# Mutating a minibinder against the dihydroxyacetone kinase subunit DhaM

The target was DhaM, the phosphoryl donor subunit of dihydroxyacetone kinase, from Bacillota.

Target sequence: MVGIVVVSHSFDLAKDIKKLCKEIASNAHIAAAGGTEDGRFGTDVKRIIDAINEVYSEDGVIIIFDMGSAYNSAEMAVDCIDECKKDKIEIIDTAFVEGSLTAAVEAGIGKNIDEIKRILNTMCLNKMP

Starting binder sequence: GPRRIEDPELAAKVLRSLEKRVRRFARQAAENVTPESEDWVRDTYEWFRTVGEILAASPLSPADRALLDALRREADRAHDDFFRRLHQ

Predicted structure:
Amino acid sequence: MVGIVVVSHSFDLAKDIKKLCKEIASNAHIAAAGGTEDGRFGTDVKRIIDAINEVYSEDGVIIIFDMGSAYNSAEMAVDCIDECKKDKIEIIDTAFVEGSLTAAVEAGIGKNIDEIKRILNTMCLNKMP
Amino acid sequence: GPRRIEDPELAAKVLRSLEKRVRRFARQAAENVTPESEDWVRDTYEWFRTVGEILAASPLSPADRALLDALRREADRAHDDFFRRLHQ
């Protein structure tokens, strides 16, 4: 099953999106990562790394982010992941709330990473620099 | 303090990631001197400042500390050159 990581600059926002995703797709593999309550960066990158490893499988991981600083931290976290896993991890520019819900539902019914990516690309917001 | 990376192996990986991202930032900022890039340049530079401060407090080798200092100067120069050229 494709794993989903939701990354936000706000710790509480990422947590609430995960909660909503789990209510809609209870079997989905979802982890939330974001800033600390006090805004410390180092914990953010480590939290994202831990979230990726929590949901990682041979089916891969999709990372969805809310805005630019979350994207930068997600890219850095992927750079720090074991080389053998990197090819199965995708950071997708999509609507944060709608895209996360869609990814959770589609992953939960067994869609692969390419199928989910195609759906998420229809909601692209051009948040990547 | 809590604004450091305690694991030396992670700190080194973060530095290598920072190196790649500073190089890309410097290129992209120089190539896209337009008002539309202003927020991205400012936000990305502020993020580099934050990562740089964390790494400066982290367990790095002397060689990696020298690399960090060079990368911070490169990011500063790229940021300052962008805004100087934007306002010409």
């Amino acid at each position: 099953m494709v794993g989903i990581v939701v990354v936000s600059h706000s710790f509480d926002l990422a947590k609430d999106i995960k909660k909503l995703c789990k209510e809609i797709a209870s079997n989905a593999h979802i982890a939330a990562a974001g800033g600390t309550e006090d805004g410390r960066f180092g914990t953010d990158v480590k939290r994202i790394i831990d979230a990726i490893n929590e949901v990682y499988s041979e089916d891969g991981v999709i990372i969805i982010f809310d805005m630019g600083s979350a994207y930068n931290s997600a890219e850095m976290a992927v750079d720090c992941i074991d080389e053998c896993k990197k090819d199965k991890i995708e950071i997708i520019d999509t609507a944060f709330v709608e895209g996360s819900l869609t990814a959770a539902v589609e992953a939960g019914i067994g869609k692969n990473i390419d199928e989910i990516k195609r759906i998420l690309n229809t909601m692209c917001l051009n948040k990547m620099p | 303090g809590p604004r450091r990376i305690e694991d030396p192996e992670l700190a080194a990986k973060v530095l290598r990631s920072l190196e790649k991202r500073v190089r890309r930032f410097a290129r992209q900022a120089a190539e896209n001197v337009t008002p539309e890039s202003e927020d991205w340049v400012r936000d990305t530079y502020e993020w580099f400042r934050t990562v740089g401060e964390i790494l400066a407090a982290s367990p790095l080798s002397p060689a990696d500390r020298a690399l960090l200092d060079a990368l911070r100067r490169e990011a500063d120069r790229a940021h300052d050159d962008f805004f100087r050229r934007l306002h010409q």

All structures and changes in binding described here were predicted by computation, and none was confirmed by measurement.

## The surface around the target's M76 and the binder's N-terminal loop

The first mutation, V14→L, altered a valine in the binder's helix 1 that packed against the target's M76. It was predicted to reduce binding relative to the template, the best design so far, which at this stage was the starting binder. Leucine kept the M76 contact and also reached the target's C80, so the contacts alone did not explain the loss. The mutation was discarded.

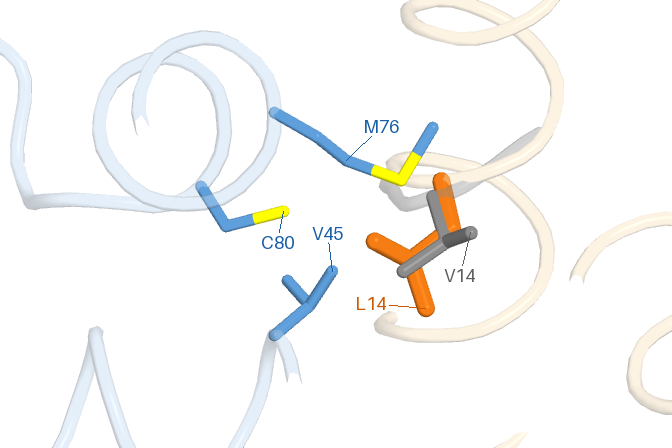
V14→L, with the old side chain in gray, the new one in orange and the target's V45, M76 and C80 in blue. Each close-up shows one of several predicted models, with close polar atoms joined by dashes; some don't hold up in repeat predictions, and the text doesn't count them.

W47→S replaced a helix 2 tryptophan that lay against the target's N72, S73 and M76 and hydrogen-bonded to S73. In this binder, it was a predicted setback for binding. Serine only grazed the target's S69 and N72, while the binder's L10 and V14 lost their packing and its R21 lost a hydrogen bond to the target's backbone. The large ring probably helped to seat helix 1 as well, and it was retained.

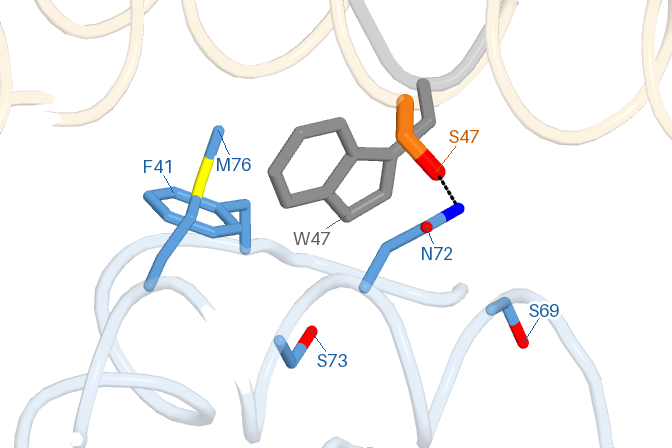
W47→S beside the target's S69, N72, S73 and M76.

R3→K changed an arginine in the binder's N-terminal loop that had no stable contact with the target. The mutant was predicted to bind about as strongly as the template, which stayed in place. Lysine preserved the positive charge and merely brushed the target's T43.

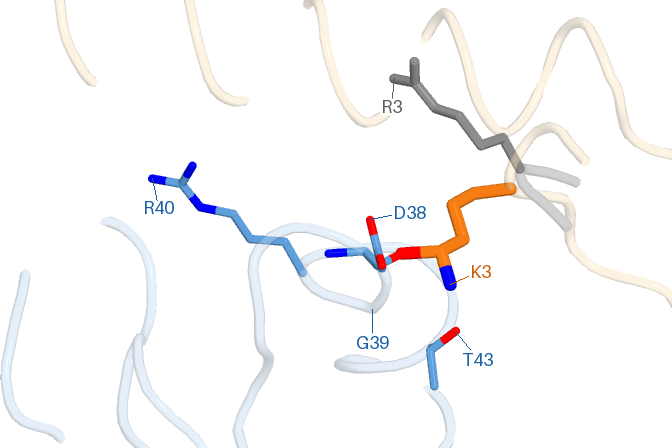
R3→K near the target's D38, R40 and T43.

## The face opposite the target's M76, D79 and C80, and its surroundings

S17→N altered a helix 1 serine that packed on the target's M76 and D79 and hydrogen-bonded to D79. This was modelled as a far poorer binder than the template, and it was dropped. No reliable bound structure emerged. Asparagine can also donate hydrogen bonds, but it may have been too large for a place where the two proteins met closely.

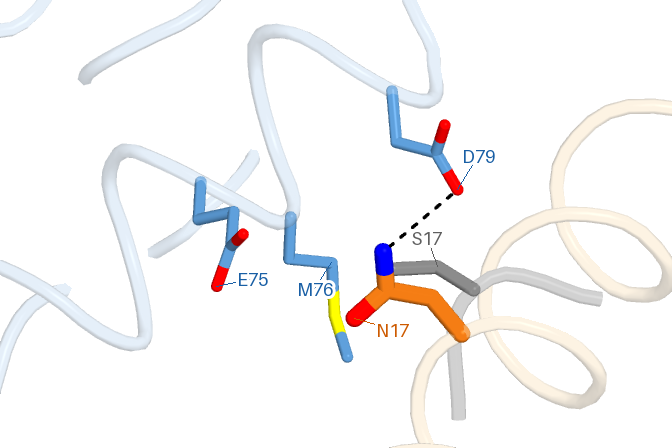
S17→N opposite the target's E75, M76 and D79.

W47→N returned to the tryptophan covering the target's N72, S73 and M76. The mutant's predicted binding fell far short of the template's, so tryptophan stayed. The binder could not be placed with confidence, which suggested that a small polar group was no substitute for the broad surface of an indole ring.

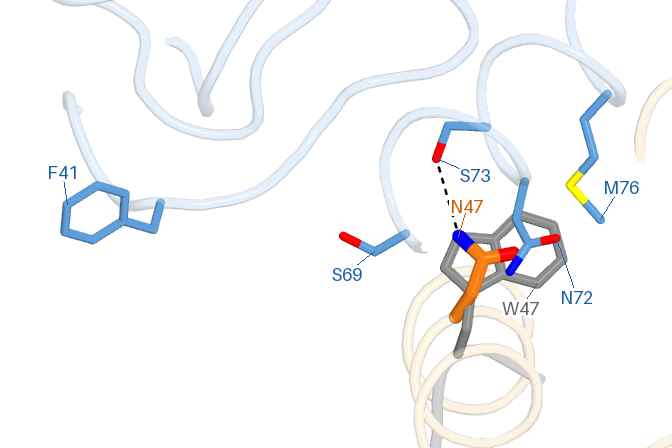
W47→N beside the target's S69, N72, S73 and M76.

K13→V replaced a helix 1 lysine that rested on the target's C80. The prediction was a large reduction in binding, and the mutation was rejected. The complex had no dependable geometry. Valine may have been too short to reproduce the lysine's packing, and it also removed a positive charge near the target's acidic D79 and D82.

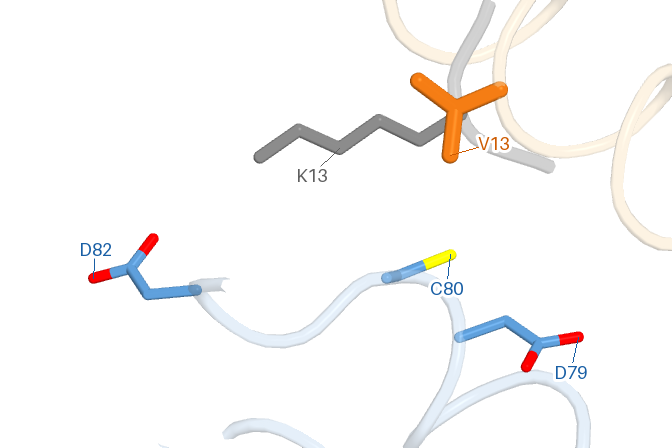
K13→V near the target's D79, C80 and D82.

K13→E gave the same C80-facing position the opposite charge. Introduced into the template, it was a severe predicted setback for binding and was not kept. Again the binder's placement was uncertain. Since both replacements were shorter than lysine and lacked its positive charge, either reach or charge could have mattered.

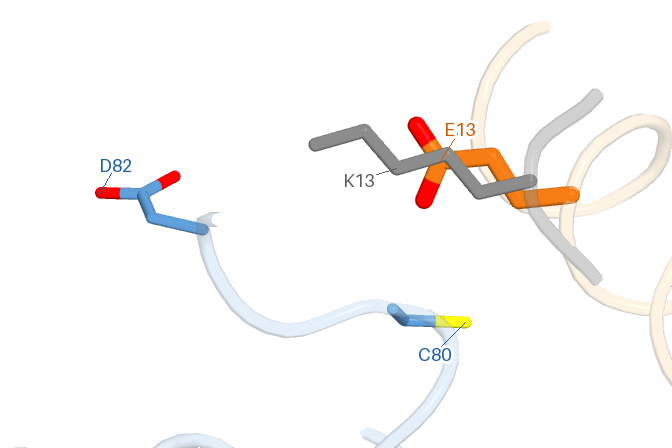
K13→E near the target's C80 and D82.

P2→T changed a proline in the binder's N-terminal loop that made no persistent contact with the target. The mutant was expected to bind about as well as the template, and proline remained. Threonine made only glancing contact with the target's R40, apparently too little to matter.

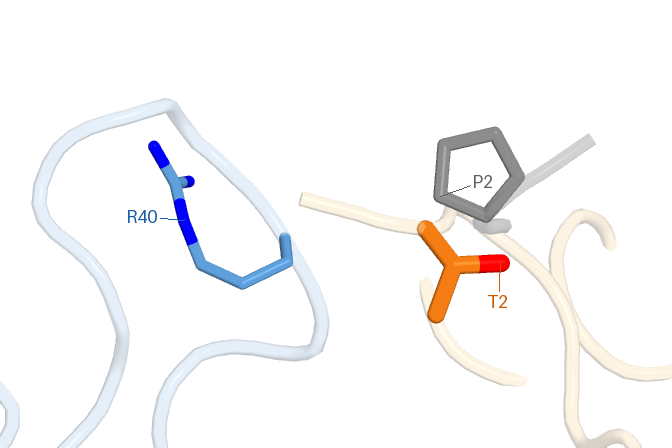
P2→T near the target's R40.

L18→D replaced a helix 1 leucine that packed on the target's M76. The result was predicted to be a poorer binder than the template and was set aside. Aspartate hardly reached M76. A short, charged side chain beside a methionine would be expected to give up hydrophobic packing and to be costly to shield from water.

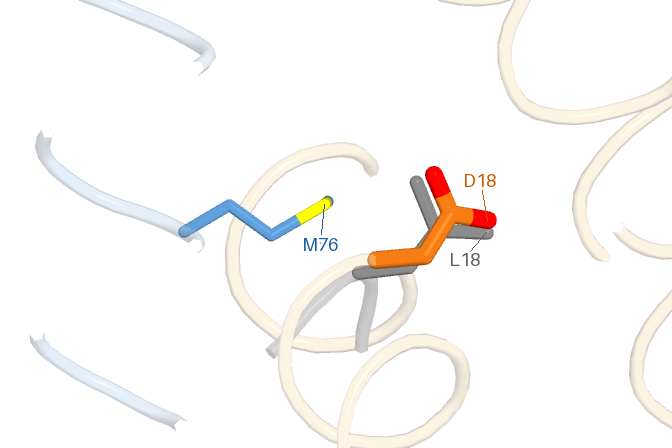
L18→D beside the target's M76.

S17→D revisited the serine that touched the target's M76 and hydrogen-bonded to D79. Its computed binding was far below the template's, and serine was retained. No trustworthy binding arrangement was found. Repulsion from D79 may have contributed, but neutral asparagine had also fared badly, so crowding or loss of the hydroxyl's hydrogen bond better fitted both mutants.

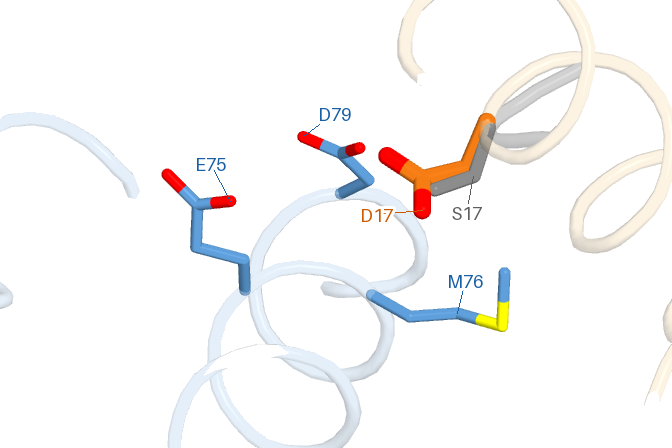
S17→D laid onto the template's pose, opposite the target's E75, M76 and D79.

## The edge facing the target's N72 and E75, and outlying positions

F48→L altered a helix 2 phenylalanine that followed the binder's W47 but had no steady contact with the target. The mutant was predicted to bind more strongly, and it became the template. Leucine made no steady contact either, so the interface offered no direct explanation. A change in packing among the binder's own helices was one possibility.

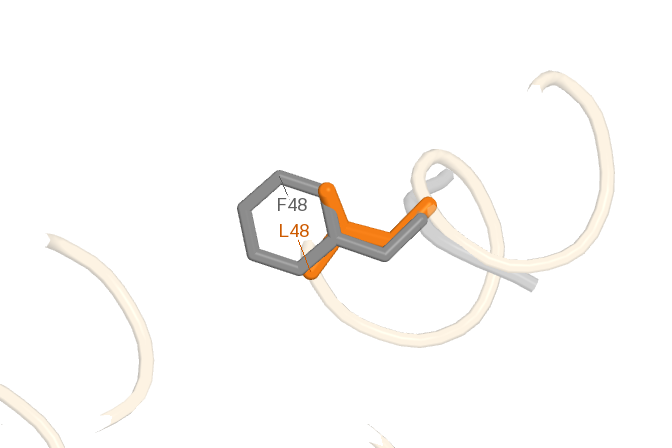
F48→L, with no target residue close enough to be drawn.

R21→S replaced a helix 1 arginine that packed on the target's E75 and formed salt bridges with E75 and D79. This was modelled as a better binder than the template and took its place, carrying L48 forward. Serine made no lasting contact, but the binder's W47 gained packing on the target's S69, while its L10 lost contact with the target's K46. Removing the bulky arginine may have let the binder settle differently, outweighing the lost salt bridges.

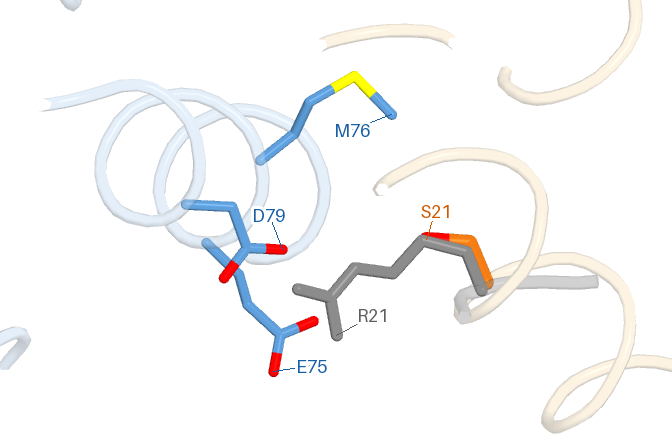
R21→S opposite the target's E75, M76 and D79.

R3→K was then repeated in the new template, where the loop arginine packed on the target's T36 and lay close to the like-charged R40. Predicted binding paralleled that of the template, which was kept. Lysine had no stable contact with the target. The lost packing and relieved repulsion may have cancelled, or both may have been minor.

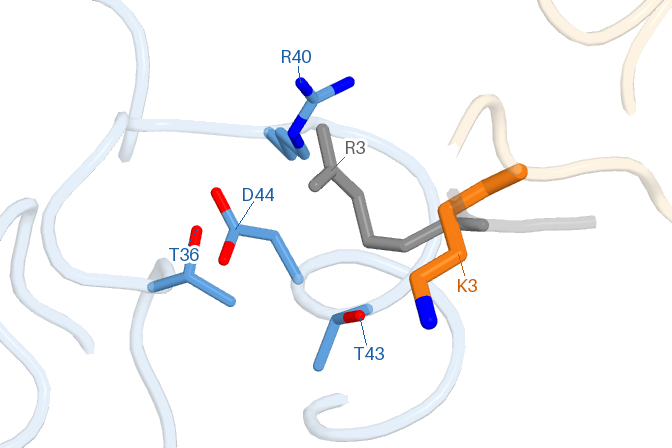
R3→K near the target's T36, R40, T43 and D44.

S21→Q lengthened the newly introduced helix 1 serine, which had no consistent contact with the target. The mutation was predicted to enhance binding, and this mutant became the template. Glutamine packed on the target's N72 and hydrogen-bonded to it, including to its backbone, while the binder's K20 gained a salt bridge with the target's E75. A neutral amide of intermediate length apparently reached a partner that serine could not, without arginine's bulk and charge.

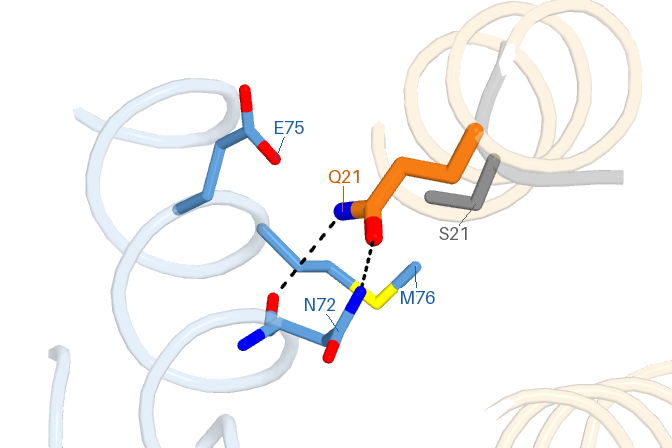
S21→Q beside the target's N72, E75 and M76.

R24→Y replaced a helix 1 arginine that formed a salt bridge with the target's E75. It was a predicted setback for binding and was not carried forward. Tyrosine only skimmed the target's P129, and the binder's K20 also lost its bridge to E75. Unlike position 21, this position seemed to benefit from a positive charge facing the glutamate.

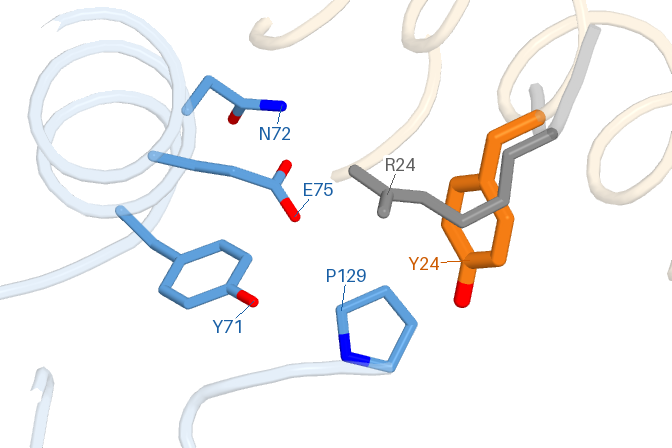
R24→Y among the target's Y71, N72, E75 and P129.

## Helices 2 and 3 of the binder

R73→A shortened an arginine in the binder's helix 3 that had no steady contact with the target. The mutant was computed to bind about as strongly as the template, which was left unchanged. Alanine was likewise out of contact, as expected for a position away from the interface.

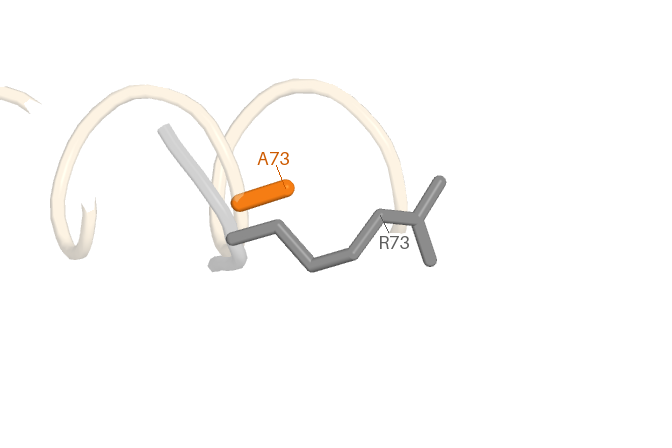
R73→A, with no target residue near enough to be shown.

W47→A removed the ring that now spanned the target's S69, N72, S73 and M76 and hydrogen-bonded to S73. This was predicted to be a much poorer binder than the template and was discarded. Alanine scarcely touched N72, and the binder shifted: its V14 left the target's M76, its Q21 moved against E75 and M76, and its V51 met the target's F41. These new contacts apparently did not compensate, supporting the view that tryptophan anchored the binder's orientation.

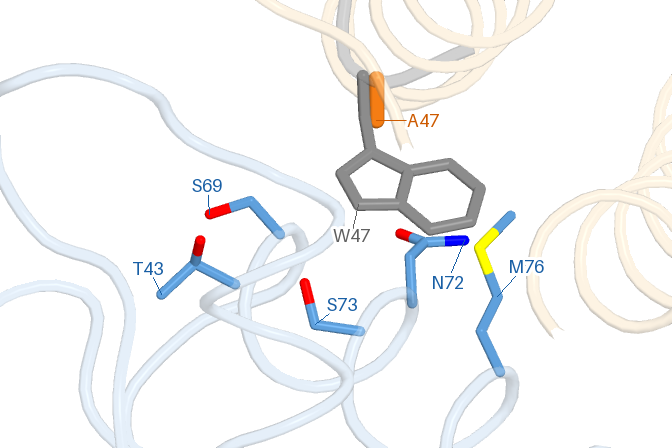
W47→A beside the target's S69, N72, S73 and M76.

S37→N changed a helix 2 serine with no stable contact with the target. The mutant's expected binding roughly matched the template's, and serine stayed. Asparagine did not engage the target either, so the exchange of small polar residues probably had little to affect.

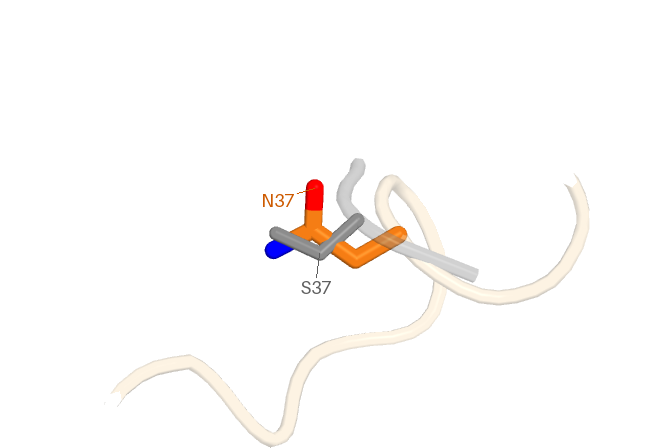
S37→N, with no target residue within drawing range.

## The interface as a whole

The best design carried F48→L and R21→Q, the latter reached by way of serine. It was predicted to bind far better than the starting binder, with a confidently modelled interface.

Final binder sequence: GPRRIEDPELAAKVLRSLEKQVRRFARQAAENVTPESEDWVRDTYEWLRTVGEILAASPLSPADRALLDALRREADRAHDDFFRRLHQ

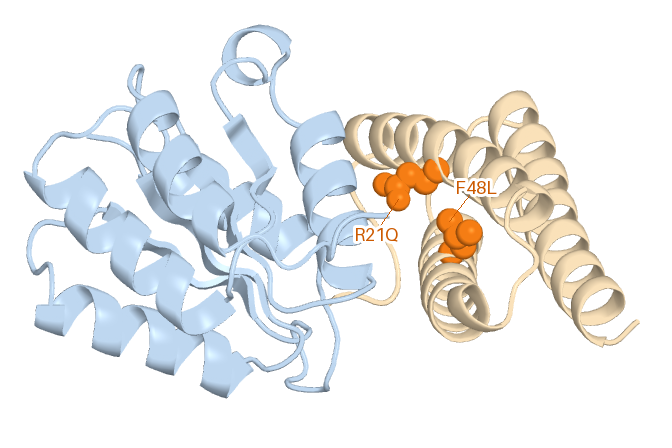
The final complex, with the target in pale blue, the binder in pale orange and the side chains changed by F48→L and R21→Q as orange spheres.

The predictions favored a binder that covered the target's M76 with closely fitted side chains. Its W47 appeared central, supplying a large ring across the target's S69, N72, S73 and M76 and a hydrogen bond to S73. Valine was preferred to leucine at binder position 14, and leucine to aspartate at 18, although L18 was not among the final contacts. The binder's L10, W40 and V51 packed on the target's C80, P129 and M76, respectively, but were never varied.

Along the target's acidic edge, the predictions favored a long, positive lysine at binder position 13 over C80, a small serine at 17 bonding to D79, and arginine at 24 facing E75. The binder's K20, also never varied, paired with both E75 and D79. Position 21 did best with a neutral glutamine directed at the target's N72, even though arginine had formed salt bridges there. Leucine was favored at 48 without any steady target contact.

The predictions argued against shrinking the binder's W47, enlarging V14 or S17, placing acidic residues at 13, 17 or 18, and giving up the positive side chains at 13 and 24. The mutations tried at binder positions 2, 3, 37 and 73 made little predicted difference.